User: The target is 6,7-dimethyl-8-ribityllumazine synthase from Actinomycetota: MKKPKYESLRVGIVCSRFNEFVVNALLDGAKRGLTKHGVREKNVEVFWVPGAFEIPVMARLMAVSQKYDAIVALGAVIRGETAHFEYVAGPCAEGIMQVQLETLIPIGFGVLTVENVEQAAARSRPDDTNKGFEAAEVALEMVATMRRWK

The starting design is a 91-residue minibinder: SEEAIAAALKKLEKEAESEEERSAVRFIFGYYEYFVEHGRRIDKDKFIETLRQQIKYIKDEERKEYAIDALQEAYKASGYDSDFAEELRRQ

The predicted pose of the binder on its target:
């Protein structure tokens, strides 16, 4: 099967600022993944929110806006820095899943939930193992899958 | 020290020959800032190893040495051991 053309695809990216140096690396990876598949830079829009807790509401705003064919969510939640971990990581993932189901806009999940900063670094390298890169590829694959279903 | 780090990042980012190198440069100096903010709670050996892995994306030997020297300067200014640059070069 021929792959869909992604040149006109509109992609929104939502990033949380907590552990920003990691999230910047994930964002670089996501952009590389989108570019690899032909998504034009002018069709990618990036939004920043304070933390992973805010990602689901921003993703929902983006999804219902009808401006985007796909969304990529990026963040880094590191266990052991606060009791915050349990109240952020799970609800973020569940909220993003809910948005996908309600809107049928695919959301690539690149929110790291790790034990320490070394694990975050390993998952945000500037290569194709980057979890932001992978999240972007998943989002594009889901666009293609859902278009075939229609 | 903060000015020196910012100047090094700006120069290396501008001179980077690939998006991968540019991303690694941003990570290197951002991770150094993270290390400073969190003090001694981070394992020094793991910090150095992580930086070492990212430095591999700087292919030009001159730019690599510049990055290492800038990190060494900042490391000493923060009151740490003077052998940091040697550790970063090991591989």
């Amino acid at each position: 099967m021929k792959k869909p053309k992604y040149e006109s695809l509109r992609v929104g990216i939502v990033c949380s600022r907590f552990n920003e140096f990691v999230v910047n690396a994930l964002l670089d990876g996501a952009k590389r993944g989108l570019t690899k598949h032909g998504v034009r830079e002018k069709n990618v829009e990036v939004f920043w929110v304070p933390g992973a807790f805010e990602i689901p509401v921003m993703a929902r705003l983006m999804a219902v806006s009808q401006k985007y064919d796909a969304i990529v969510a990026l963040g880094a939640v590191i266990r052991g820095e606060t009791a915050h971990f349990e109240y952020v990581a799970g609800p973020c993932a569940e909220g993003i899943m809910q948005v996908q189901l309600e809107t049928l806009i695919p959301i690539g999940f690149g929110v790291l939930t790790v034990e320490n900063v070394e694990q975050a670094a390993a998952r945000s390298r500037p290569d194709d193992t980057n979890k932001g890169f992978e999240a972007a590829e998943v989002a594009l694959e889901m666009v293609a899958t859902m278009r075939r279903w229609k | 020290s903060e000015e020196a780090i910012a100047a090094a990042l700006k120069k290396l980012e501008k001179e980077a020959e690939s998006e991968e190198e540019r991303s690694a440069v941003r990570f290197i100096f951002g991770y150094y800032e993270y290390f400073v903010e969190h003090g001694r709670r981070i394992d020094k050996d793991k910090f150095i190893e992580t930086l070492r892995q990212q430095i591999k994306y700087i292919k030009d030997e001159e730019r690599k040495e510049y990055a290492i020297d800038a990190l060494q300067e900042a490391y000493k200014a923060s009151g740490y051991d003077s052998d940091f640059a040697e550790e970063l070069r090991r591989q």

How does it sit?

Reply: It docks through its second and third helices. On helix 2, F27, Y31 and Y34 cover a hydrophobic patch formed by the target's F21, V117 and A121. Binder S23 and R26 engage target D28, while binder E20 lies against target R32 and P126. From helix 3, K46 rests on target E118, and Y57 reaches the target loop carrying P126 and D127.

All structures and effects on binding here are computed predictions, not measurements.

User: What does Y57H do?

Reply: It is predicted to be harmful. Histidine still rests on target P126 but loses tyrosine's hydrogen bond to D127, probably because it is shorter. Binder F27 gains contact with target V117, but binder E19 comes close to the like-charged target D28.

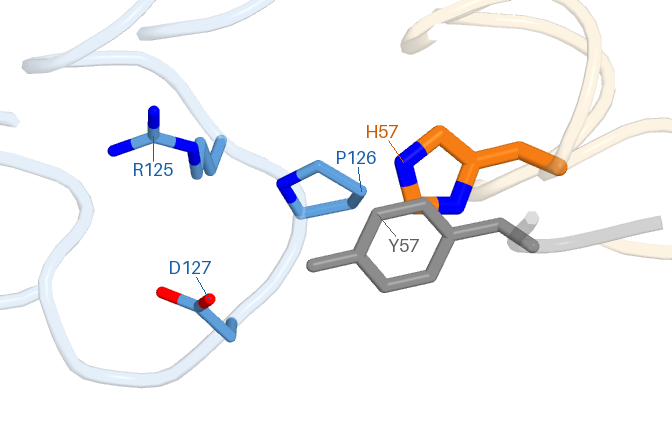
Y57H beside target R125, P126 and D127, with the old side chain gray, the new one orange and the target blue. Throughout, dashed lines are the polar contacts of just the one model drawn; the discussion ignores those that don't recur across predictions.

User: And Y31K, on helix 2?

Reply: This candidate underperforms badly in silico, with no reliable docked arrangement. The tyrosine lies against target F21 and V117, and a charged lysine is presumably costly to bury there.

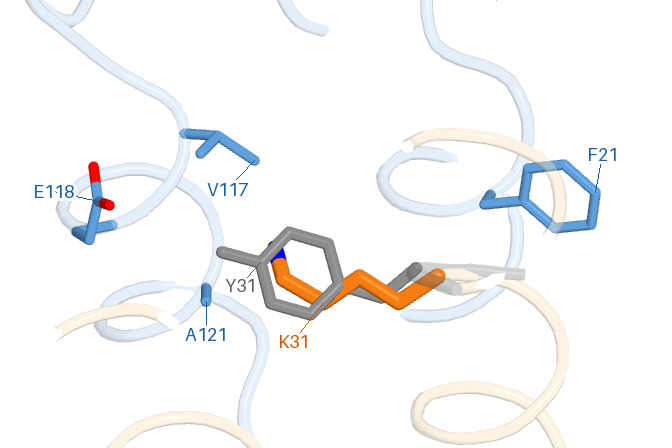
Y31K with target F21, V117, E118 and A121.

User: What about F27W, Y31K and Y34P together?

Reply: The modelled interaction gets much weaker, and the binder's placement is uncertain. All three aromatics facing target F21 change at once. Tryptophan adds bulk and proline can disrupt a helix, but Y31K does comparable damage alone, so their shares are unknown.

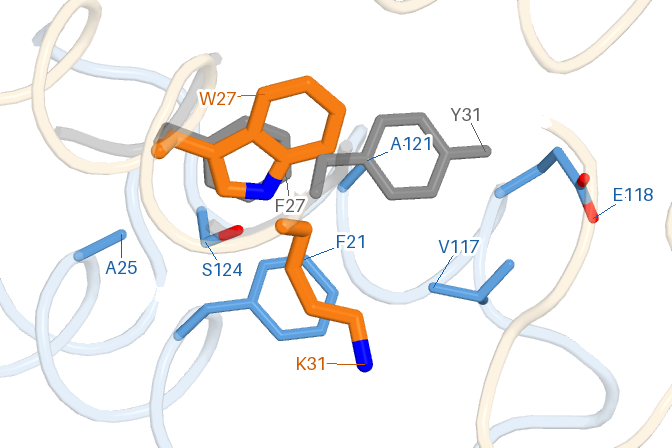
F27W and Y31K, laid onto the earlier pose, near target F21, V117 and A121.

User: How do E20A, Y31D and K46E fare?

Reply: They come out far behind in the prediction, without a dependable pose. Aspartate brings charge to the target's hydrophobic patch, glutamate at binder position 46 could repel target E118, and alanine offers less surface to target R32 and P126. Any of these could contribute.

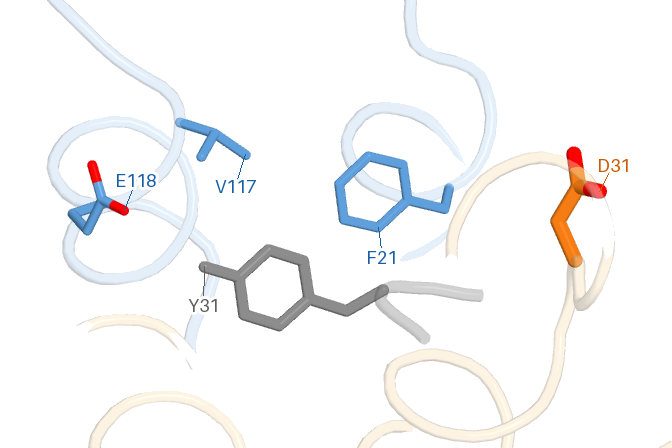
Y31D, laid onto the earlier pose, near target F21, V117 and E118.

User: What happens with Y57N?

Reply: It is predicted to bind much more weakly, and no convincing complex emerges. Asparagine can form hydrogen bonds, but it likely lacks both the reach to target D127 and a ring to lay against P126.

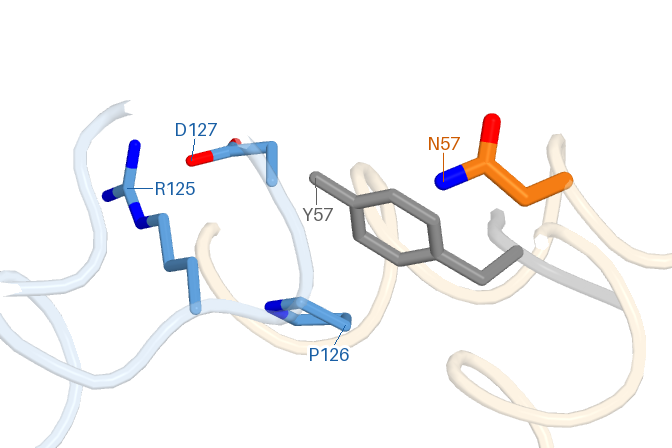
Y57N beside target R125, P126 and D127.

User: And Y31L?

Reply: It outperforms the starting design in silico and becomes the current lead. Leucine keeps target F21 and gives up V117, which binder F47 now touches, while binder F27 gains target A25. A smaller nonpolar side chain may let its neighbours settle closer.

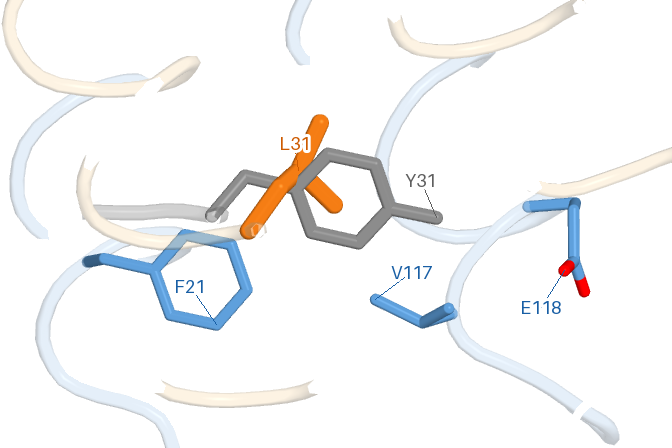
Y31L with target F21, V117 and E118.

User: What does Q53D do on helix 3?

Reply: It is predicted to be harmless but no help, so it is not kept. Glutamine has no lasting target contact, whereas aspartate forms a salt bridge with target R125. Binder F47 loses target V117, however, and an exposed charge pair may gain little over contact with water.

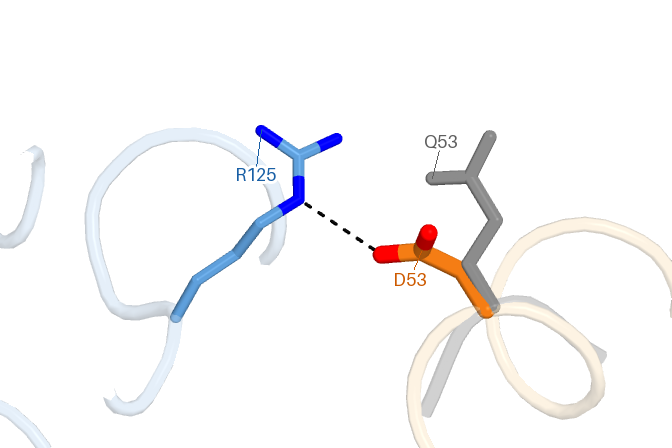
Q53D beside target R125.

User: How about L31I, K46H and Q53E?

Reply: The candidate falls far behind the current lead in the prediction. Isoleucine still touches target F21, histidine keeps target E118 and adds a hydrogen bond to it, and glutamate finds no stable partner. These contacts don't explain the drop, and no single substitution can be blamed.

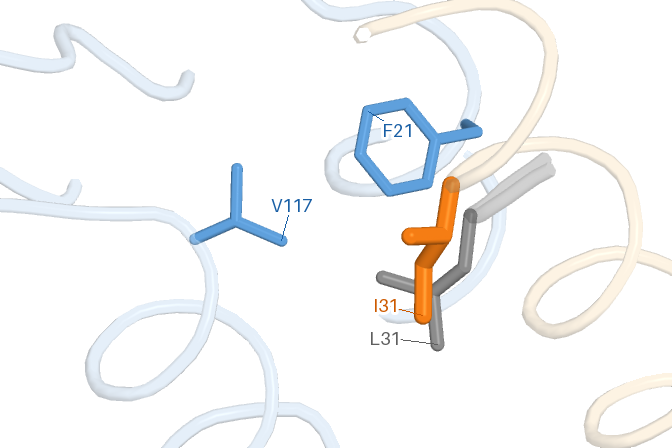
L31I with target F21 and V117.

User: What about S23K?

Reply: It is predicted to be very harmful. Lysine still touches target D28 but loses serine's hydrogen bond. Binder R26 also loses its salt bridge to D28, binder E20 leaves target P126, and binder Y57 loses its bond to target D127. A new contact between binder H38 and target E81 does not compensate. Despite its complementary charge, lysine seems too long for this spot.

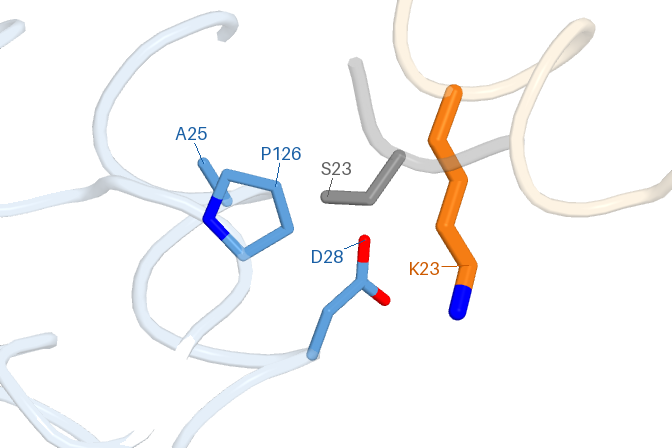
S23K with target A25, D28 and P126.

User: And F47Y?

Reply: The modelled interaction gets far weaker. Phenylalanine rests on target V117, whereas tyrosine only grazes E118, and binder E20 picks up target R32. The added hydroxyl may be hard to accommodate. Losing V117 is unlikely to be the whole cause, since Q53D loses that contact without penalty.

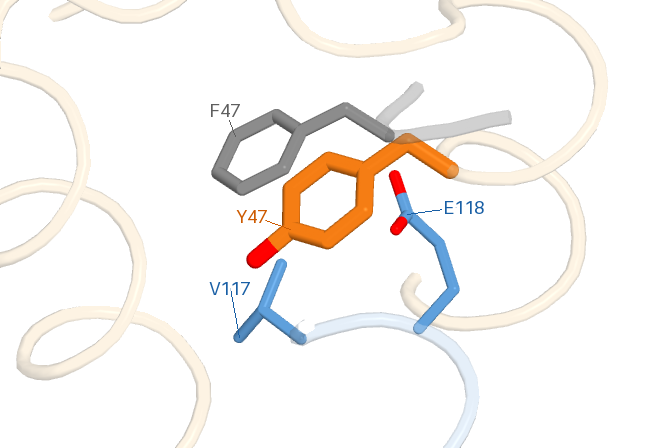
F47Y near target V117 and E118.

User: What do L31Y, G39P and F84L give?

Reply: They underperform the current lead in silico. The restored tyrosine touches target F21 and V117, but binder F27 loses target V22 and A25, and binder F47 loses V117. Neither loop position 39 nor helix 5 position 84 holds onto the target. The result fits the earlier preference for leucine, though those two substitutions could also affect the fold.

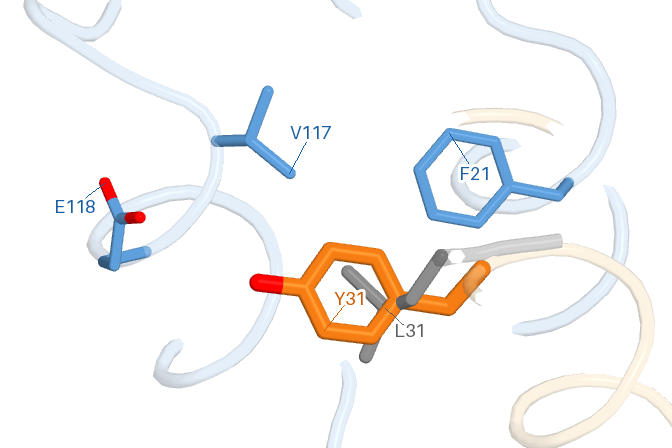
L31Y with target F21, V117 and E118.

User: What does A24R do on helix 2?

Reply: It is predicted to bind more weakly. Alanine just brushes target P126, while arginine lies against it and hydrogen-bonds to the backbone of target S124. However, binder Y57 loses its bond to target D127, and target V117 trades binder F47 for L31. The long side chain may disturb an existing fit worth more than its new contacts.

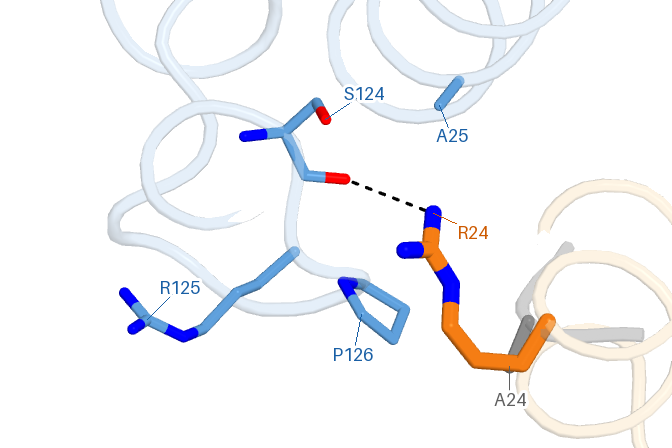
A24R with target A25, S124, R125 and P126.

User: And F27W, Y34R and Y57N together?

Reply: They come out far behind in the prediction, with no trustworthy docking. In the current lead, binder F27 fits among target F21, V22, A25 and A121, and binder Y34 covers target F21, I78 and V117. Extra bulk or charge could upset either site, but Y57N is already very damaging by itself in the starting design.

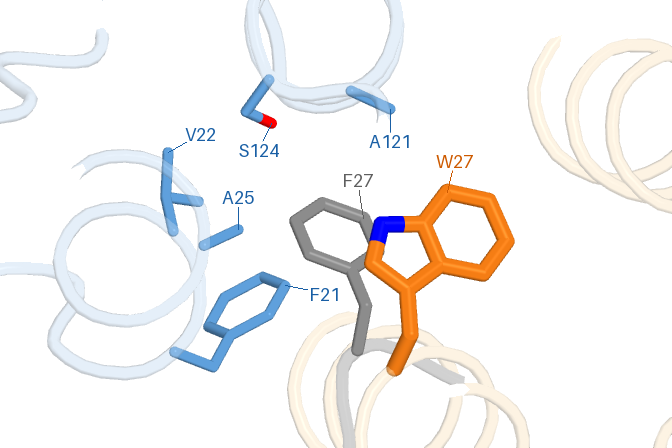
F27W, laid onto the earlier pose, among target F21, V22, A25, A121 and S124.

User: What about A6L, Y32H and Q54F?

Reply: This candidate is predicted to bind more tightly and becomes the current lead, carrying all three substitutions along with Y31L. On helix 3, Q54 only skims target A121 and P126, whereas phenylalanine nestles against A121, S124, R125 and P126. Binder F27 also gains target S124, while binder F47 loses target V117.

Binder positions 6 and 32 make no persistent target contact. The new ring is therefore the likeliest contributor, though no candidate isolates it.

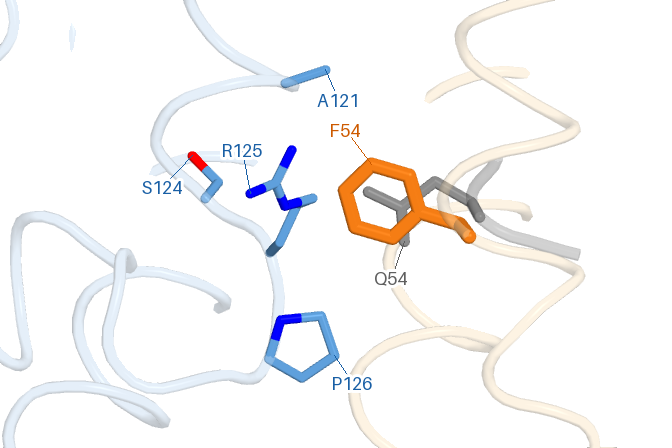
Q54F with target A121, S124, R125 and P126.

User: How do E20S, F27M and Y34L compare?

Reply: They underperform by a wide margin in silico. Serine keeps target P126 and adds a hydrogen bond to its backbone. Methionine retains target F21 and A121 but loses V22, A25 and S124, and leucine keeps target V117 but loses F21. Thinner coverage of the hydrophobic patch is a plausible cause, though the effects cannot be separated.

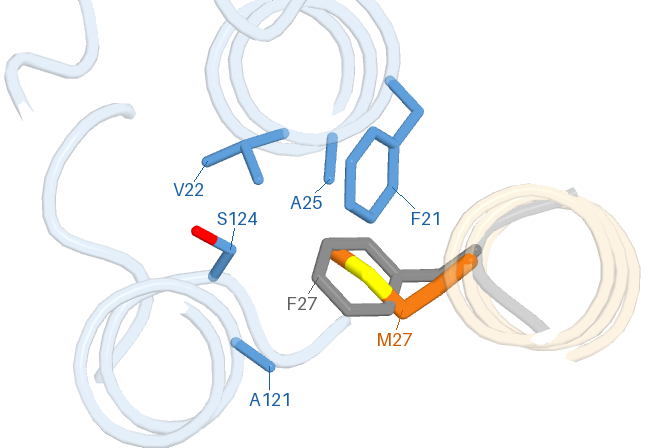
F27M among target F21, V22, A25, A121 and S124.

User: What does Q53D do now that F54 is its neighbour?

Reply: The modelled interaction is about unchanged, and the current lead stays. Aspartate turns glutamine's glancing contact with target R125 into a salt bridge, again with no clear benefit.

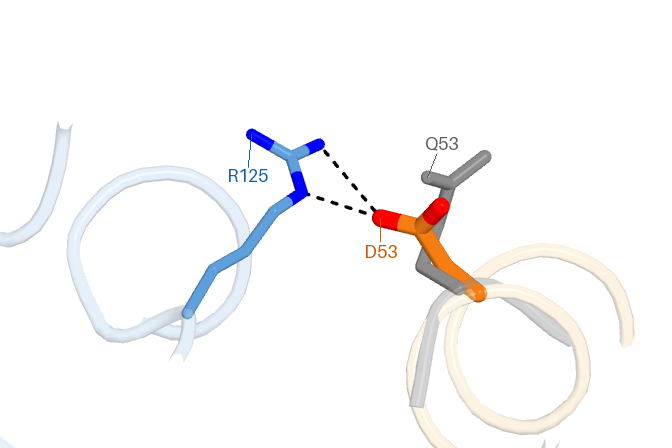
Q53D next to target R125.

User: Which design is best overall?

Reply: The one with A6L, Y31L, Y32H and Q54F, which has a confidently modelled interface and is predicted to bind far more tightly than the start: SEEAILAALKKLEKEAESEEERSAVRFIFGLHEYFVEHGRRIDKDKFIETLRQFIKYIKDEERKEYAIDALQEAYKASGYDSDFAEELRRQ

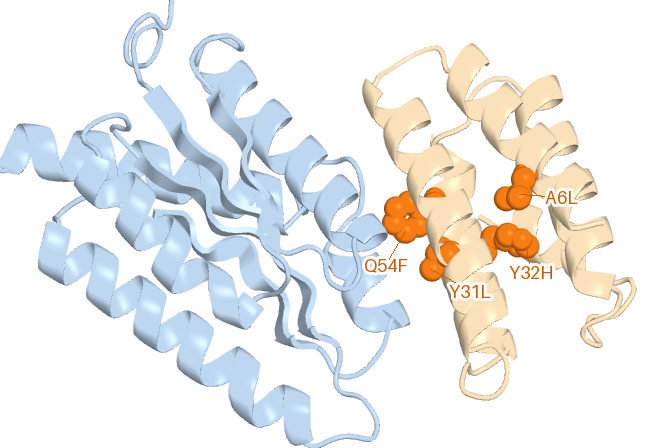
The final complex, with the target pale blue, the binder pale orange and side chains that differ from the start as orange spheres.

User: What does this target want from a binder?

Reply: The predictions favor nonpolar coverage of the target's F21 patch and the adjoining loop. Binder F27 sits centrally, against target F21, V22, A25, A121 and S124. Beside it, leucine is preferred to tyrosine at position 31, and Y34 spans target F21 and V117. On helix 3, F54 fills the surface from target A121 to P126, and Y57 supplies both a ring for P126 and a hydroxyl for D127. The support for F27, Y34 and F54 comes from contacts and combined substitutions, so it is less direct.

Around the edge, the favored design has a small hydrogen-bonding S23 and a positive R26 at target D28, with E20 against target P126 and K46 against target E118.

The predictions argue against charge at binder position 31, long basic side chains at 23 or 24, shorter replacements for Y57, and a hydroxyl on F47. A salt bridge to target R125 brings no predicted gain, and new polar contacts appear to be a poor trade when they disturb existing ones.